User: How can a nanobody grip a patch of Falseniella ignava dephospho-CoA kinase that mixes exposed backbone, hydrophobic side chains and charges?

The target is: MYVVAITGGIATGKSTVTRFILELGYPVIDLDYVARQVVEVGQPCWQAIVDRFGTDILQQDQTLNRKKMGEIVFNDSDALEQLNQIMHPAIYQATLQQLAYYREEAEPLCFIDIPLLFETEENYPYDESWLIYVPENIQLERLMARDHLSKEEALQRMKQQQSIEWKKTVADRIIYNDGSFSQTYQQVRNELERIGKLITL

The starting binder is: QVQLVESGGGLVRPGGSLRLSCAASGSLSDFFRVGWYRQAPGKQRELVARINAVGETTYADSVKGRFTISRDNAKNAVYLQMNSLKPEDTAVYYCNAGDGRTPKGNYWGQGTQVTVSS

Predicted structure:
Amino acid sequence: MYVVAITGGIATGKSTVTRFILELGYPVIDLDYVARQVVEVGQPCWQAIVDRFGTDILQQDQTLNRKKMGEIVFNDSDALEQLNQIMHPAIYQATLQQLAYYREEAEPLCFIDIPLLFETEENYPYDESWLIYVPENIQLERLMARDHLSKEEALQRMKQQQSIEWKKTVADRIIYNDGSFSQTYQQVRNELERIGKLITL
Amino acid sequence: QVQLVESGGGLVRPGGSLRLSCAASGSLSDFFRVGWYRQAPGKQRELVARINAVGETTYADSVKGRFTISRDNAKNAVYLQMNSLKPEDTAVYYCNAGDGRTPKGNYWGQGTQVTVSS
Repeated sequence: MYVVAITGGIATGKSTVTRFILELGYPVIDLDYVARQVVEVGQPCWQAIVDRFGTDILQQDQTLNRKKMGEIVFNDSDALEQLNQIMHPAIYQATLQQLAYYREEAEPLCFIDIPLLFETEENYPYDESWLIYVPENIQLERLMARDHLSKEEALQRMKQQQSIEWKKTVADRIIYNDGSFSQTYQQVRNELERIGKLITL
Repeated sequence: QVQLVESGGGLVRPGGSLRLSCAASGSLSDFFRVGWYRQAPGKQRELVARINAVGETTYADSVKGRFTISRDNAKNAVYLQMNSLKPEDTAVYYCNAGDGRTPKGNYWGQGTQVTVSS
């Protein structure tokens, strides 16, 4: 099975590309969704979080209180590191299990949507990477509009990741999302055609 | 939870035709991949035909030119038109629908028997 890692930067519109891929019938493993699954009530990750942070972070239905967890880790870098040390291995293992599922289903091609692909220490198994790219000025404009931020607030959030221009130097393929949906869609189709020739012939 | 119910199977002579239908209990527009698989006795389940959300189709080589898959999202239905049937097409036919996001978002029907015999 051929595996493509998709990444981007904040406000690059990565979801537009993953939507195109899904509509074309290819599976997409979304790491943000996997992260929500591993903390479902009774999961090992859920239990480890409760053991570290106590039951005060639970709602009445025993699910994690995401707002309360966010407040705890926002003000405490050690708490954030401990949460990540619990979460990252669990997300990695669940991702490997979903890859194994699609491999057993004889899927020729699978995508992993990894928002922080180049920032993570986890060595996800993939054959090539795609960066969903827009120039930094467009990234800034879209972030300010989306989240109702000042320029200074938006720049501070962009600094939490590697720059999109640096990511462009290390990604295997670049999908430009600064034009029309049709232009982005055509780039996705061109890359899928290239991969199809690579894995079938 | 989504349920898939196949219908339209039966006994047919070689060279005959059947039309399989798959009714979904939920909205079929939530499924980016829908298709038909078949399993003959003592064999592994195999893909017969698949259709994606934009209407592009994939067929097994053994059925190309004879079978046609279609989907009708308004009726929550998937169809397989089977023409020029051969004894080798004898199998249980299963409807499948997936969201492409998770293994848990993949659903199977109970199957309908197709028998091609003189």

Expert: It must bury nonpolar surface while replacing the hydrogen bonds that polar groups make with water. All structures and outcomes here are computed predictions, with no binding measured. Numbering is sequential along each chain, without an antibody scheme.

User: Binder F32, in CDR1, rests against target R19, L22 and E23. Does F32I retain, exceed or fall short of the starting baseline's binding?

Expert: It is predicted to fall far short, with no reliable placement on the target. Isoleucine's branching next to the backbone may fit poorly here.

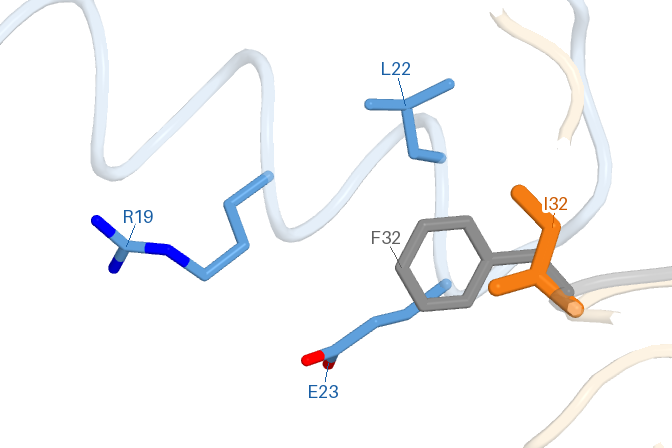
F32I beside target R19, L22 and E23, with the old side chain gray, the new orange and the target blue. Only one of the repeated predictions is pictured each time, with dashes for its possible hydrogen bonds; the text goes by what most predictions agree on, which may be fewer bonds.

User: Binder N52, in CDR2, touches target L24 and hydrogen-bonds to its backbone. Does N52Q improve binding, or is it a liability?

Expert: It's a severe predicted liability, leaving the docking uncertain. The extra methylene may carry the amide past its partner.

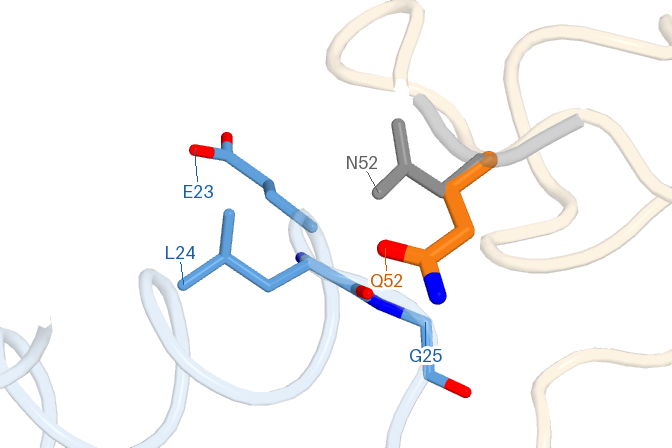
N52Q overlaid on the baseline pose, near target E23, L24 and G25.

User: Binder F32 meets target R19, L22 and E23; in CDR3, D99 grazes target L22 and P103 lies against target Q98 and Y101. Is binding better with F32D, D99Y and P103Y?

Expert: No, it is predicted to be far worse. No convincing complex forms, and the blame cannot be assigned to one substitution.

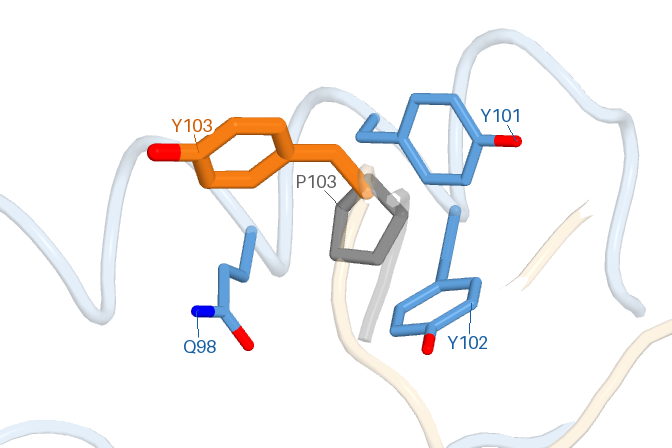
P103Y overlaid on the baseline pose, near target Q98, Y101 and Y102.

User: Binder R50 forms a salt bridge with target E107, while K104 just brushes target E40. Good or bad for binding: R50W with K104S?

Expert: Good, by prediction, and this becomes the baseline. W50 trades the bridge for contact with target P108, S104 has no lasting partner, and F32 shifts from target E23 to G25, Y26 and P27. Broader packing may help, though neither substitution is isolated.

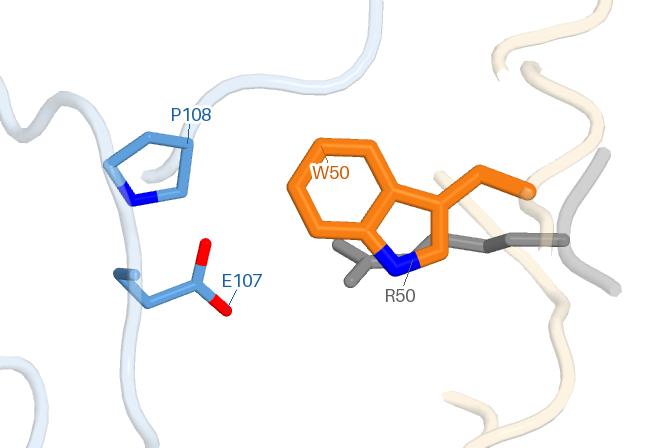
R50W beside target E107 and P108.

User: Binder G100 makes a backbone-to-backbone hydrogen bond with target V28, and R101 leans on target L22. Do G100E and R101Y cost affinity?

Expert: Yes, predicted affinity drops sharply, and no dependable arrangement emerges. Either substitution might disturb that backbone pairing.

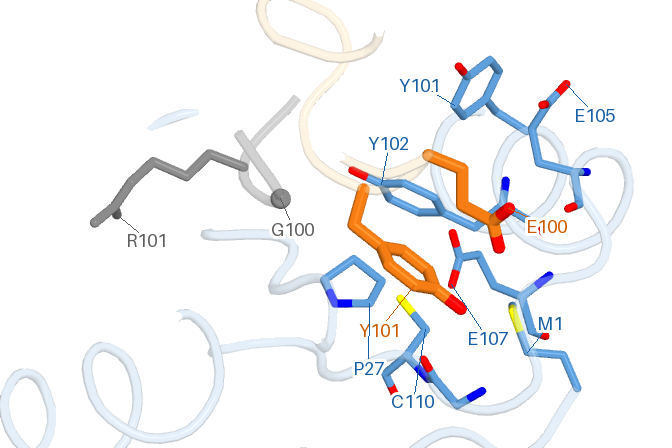
G100E and R101Y overlaid on the baseline pose, near target P27, Y102 and E107.

User: Binder F32 covers target L22 and G25 through P27. R33 bonds to the target's G25 backbone and E107 carboxylate, and N52 to its L24 backbone. How do F32M, R33N and N52Y together compare with the baseline?

Expert: They fall far short in predicted binding, without a trustworthy pose. Losing several polar links together is a plausible cause.

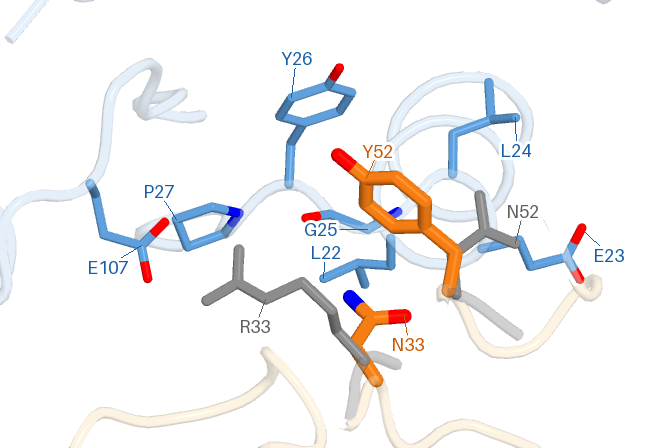
R33N and N52Y overlaid on the baseline pose, near target L24, G25 and E107.

User: N52G removes the side chain bonded to target L24. Improvement or liability?

Expert: A predicted liability. G52 only skims target E23 through G25, and F32 loses target G25 through P27. Binder Y37 gains a hydrogen bond to target E107 and W50 reaches target G25 and Y26, apparently too little to replace the amide.

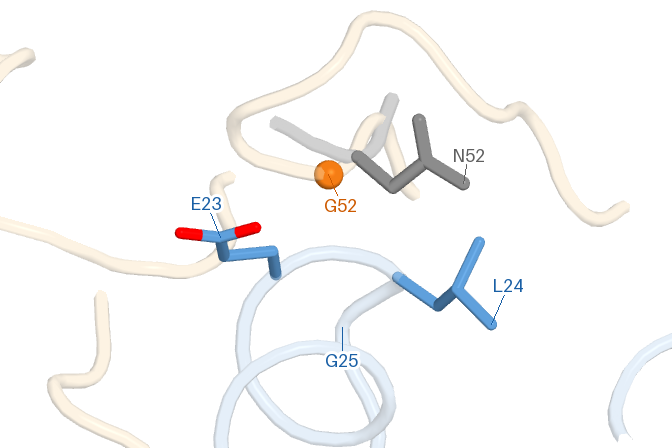
N52G beside target E23, L24 and G25.

User: Binder R33 hydrogen-bonds to target G25 and pairs with target E107. Is binding better with R33L?

Expert: No, far worse in the prediction, with no settled placement. Leucine's side chain can supply neither polar interaction, which probably explains it.

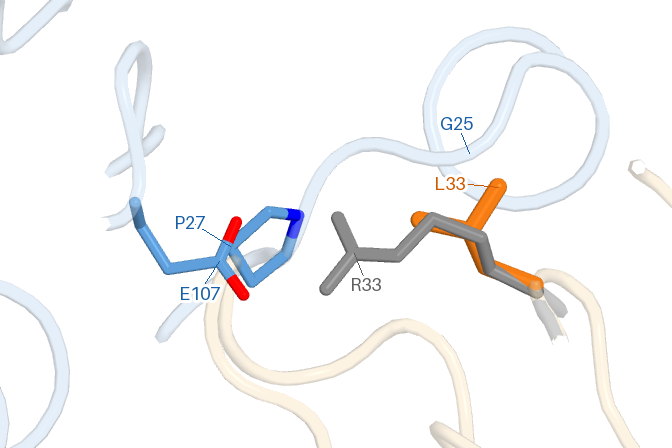
R33L overlaid on the baseline pose, near target G25, P27 and E107.

User: Binder N52 and A53 bond to the target backbone at L24 and E23, and P103 touches target Q98 and Y101. Good or bad: N52H, A53L and P103A?

Expert: Very bad for predicted binding, and the docking is unresolved. Larger CDR2 residues may crowd the target backbone, but losing proline could also matter.

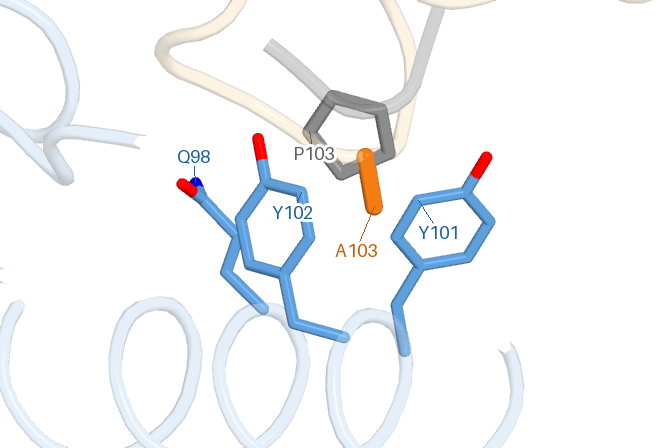
P103A beside target Q98, Y101 and Y102.

User: R33Q puts a neutral amide where arginine links target G25 and E107. Does it lose affinity?

Expert: Yes, much predicted affinity is lost, along with any credible pose. Together with the leucine round, this suggests the position needs arginine's charge, reach or both.

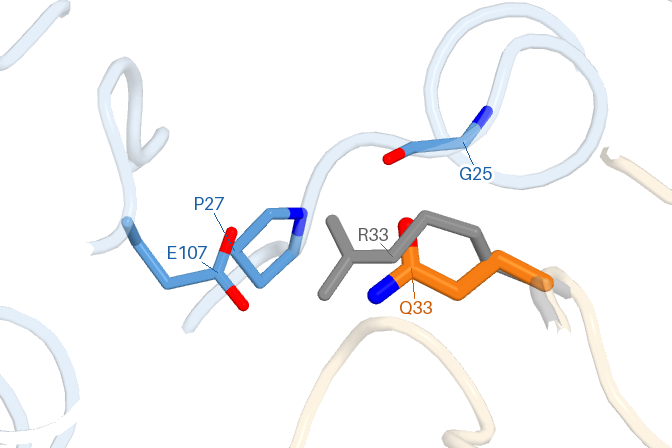
R33Q overlaid on the baseline pose, near target G25, P27 and E107.

User: Binder F32 lies across target L22, G25, Y26 and P27. Does F32Y retain, exceed or fall short of baseline binding?

Expert: It retains predicted binding and is not carried forward. Y32 keeps those contacts except P27, and binder N106 gains packing against target Y101. The hydroxyl seems to add little.

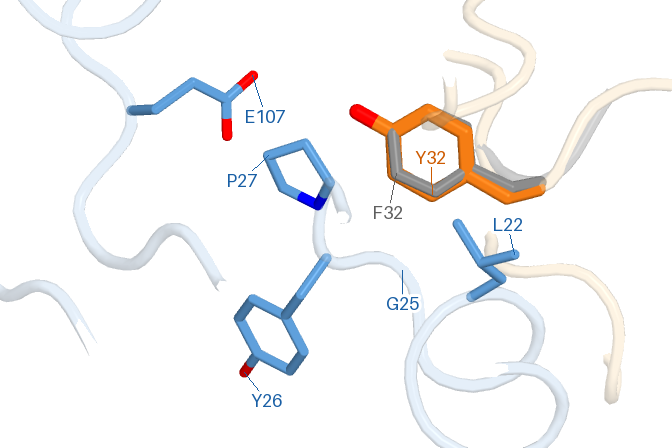
F32Y beside target L22, G25, Y26 and P27.

User: Binder G100 holds target V28 through backbone alone. Is G100L an improvement or a liability?

Expert: It improves predicted binding and joins the baseline. L100 keeps the hydrogen bond and covers target G25, Y26 and P27. F32 moves from those residues back to target R19 and E23, while P103 adds target Y102. Leucine probably fills space that glycine leaves poorly packed.

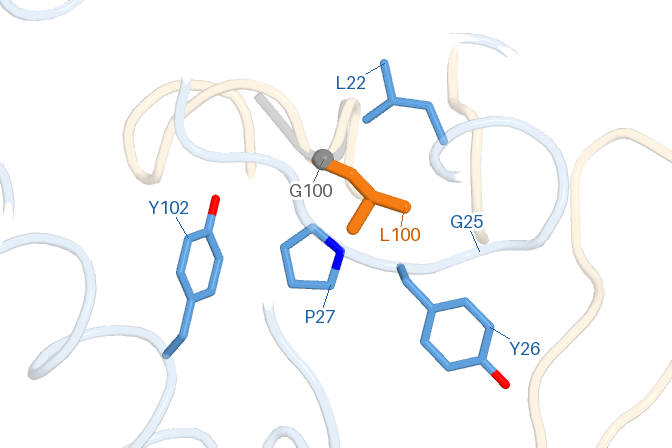
G100L beside target G25, Y26 and P27.

User: Binder L100 covers that target loop, and N106 hardly reaches target Y101. Is binding better with L100I and N106S?

Expert: No, it is predicted to be worse. I100 keeps leucine's contacts, adding target L22 and a backbone hydrogen bond to target Y102. S106 stays marginal, and N52 gains target E23. These contacts don't explain the decline.

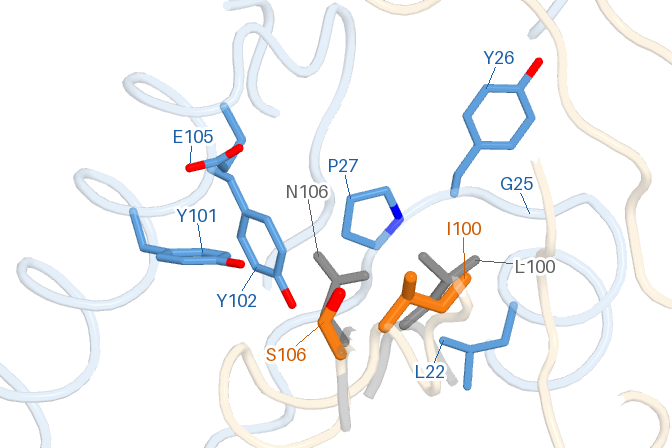
L100I and N106S near target P27, Y101 and Y102.

User: Binder R101 rests on target L22. Good or bad: R101Y alone?

Expert: Very bad for modelled binding, with no clear docking. A rigid ring may not fit where arginine's long, flexible chain does.

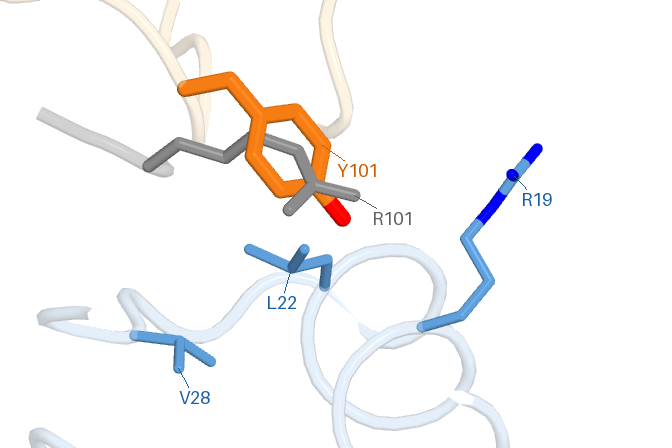
R101Y overlaid on the baseline pose, near target R19, L22 and V28.

User: Binder N52 bonds to target L24, R101 touches target L22, and P103 meets target Q98, Y101 and Y102. Do N52E, R101F and P103L cost affinity?

Expert: Yes, the predicted loss is large, and the complex is ill-defined. A carboxylate would lose asparagine's hydrogen-bond donor, but any of the three could be responsible.

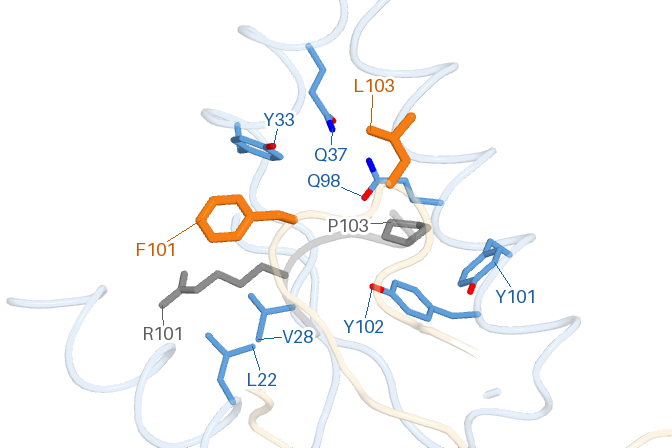
R101F and P103L overlaid on the baseline pose, near target L22, Q98 and Y102.

User: Binder F32 contacts target R19, L22 and E23, W50 now touches target Y26, and D99 grazes target L22. How do F32N, W50R and D99N compare with the baseline?

Expert: They exceed its predicted binding, and all are kept. N32 holds target L22 and E23, R50 has no consistent partner, and N99 still grazes target L22. The contacts offer no explanation, though the added net positive charge may suit this glutamate-rich patch.

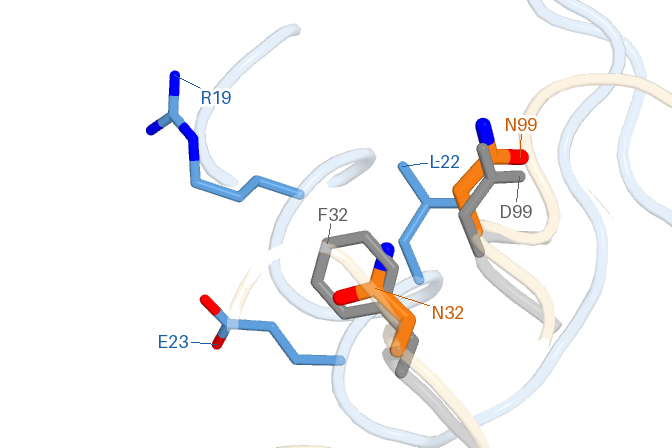
F32N and D99N beside target R19, L22 and E23.

User: Binder E56 forms a salt bridge with target R189, L100 lines target G25 through V28, and R101 meets target L22. Are E56L, L100R and R101T an improvement or a liability?

Expert: A major predicted liability, with no reliable binding geometry. Removing a charge pair and putting charge into a packed spot could both contribute, as could shortening R101.

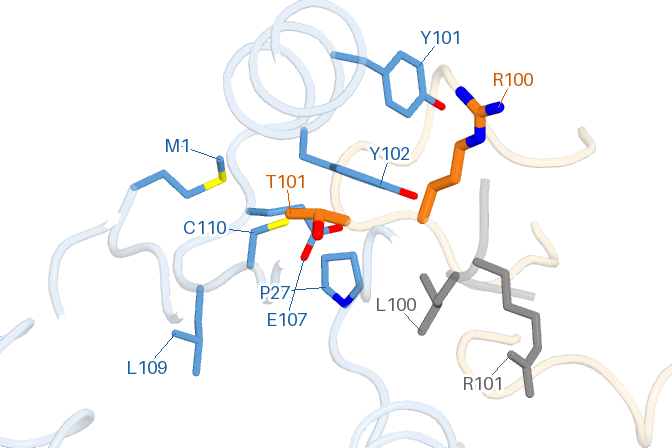
L100R and R101T overlaid on the baseline pose, near target P27, Y102 and E107.

User: Binder V54 skims target E23, L24 and R189, and R101 sits on target L22. Is binding better with V54P and R101I?

Expert: No, it is computed to be far worse. P54 brushes target E23, L24 and Y185, I101 still meets target L22, and binder R45 gains a salt bridge to target E105. The contacts leave the loss unexplained.

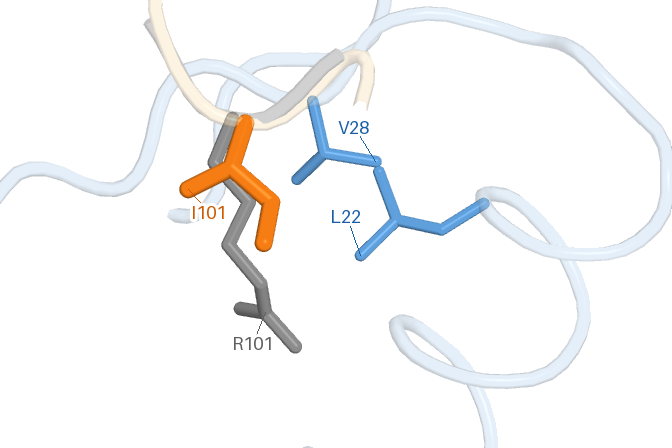
R101I beside target L22 and V28.

User: Which design comes out best?

Expert: The one carrying F32N, D99N, G100L and K104S, with R50 restored. Its interface is confidently modelled, and it is predicted to bind far better than the start.

Its sequence is: QVQLVESGGGLVRPGGSLRLSCAASGSLSDFNRVGWYRQAPGKQRELVARINAVGETTYADSVKGRFTISRDNAKNAVYLQMNSLKPEDTAVYYCNAGNLRTPSGNYWGQGTQVTVSS

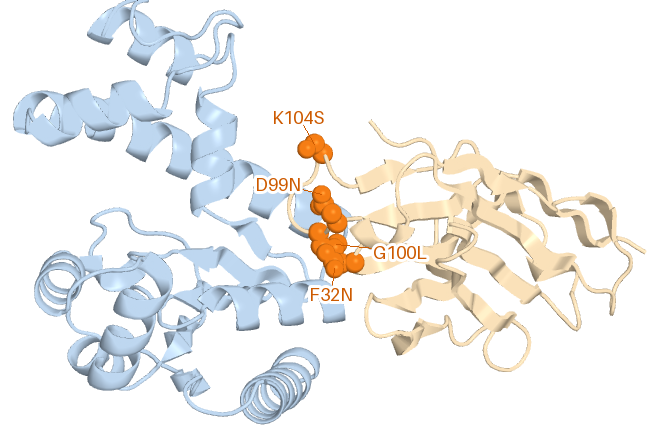
The final complex, with the target pale blue, the binder pale orange and side chains differing from the start as orange spheres.

User: What does this target want from a binder?

Expert: The predictions favor hydrogen bonds to the target backbone at E23, L24, G25 and V28, supplied by binder A53, N52, R33 and L100 respectively. That suggests a short amide at 52, a long cation at 33 that also reaches target E107, and leucine at 100 to cover the target loop, the only gain traced to a single substitution.

They also favor keeping binder R101 against target L22. Small A53, P103 against the target's tyrosines and E56 opposite target R189 look useful, but are never varied alone. Binder position 32 accepts phenylalanine, tyrosine or, in combination, asparagine. The predictions argue against isoleucine at 32, neutral replacements at 33, lengthening or removing the side chain at 52, and tyrosine at 101.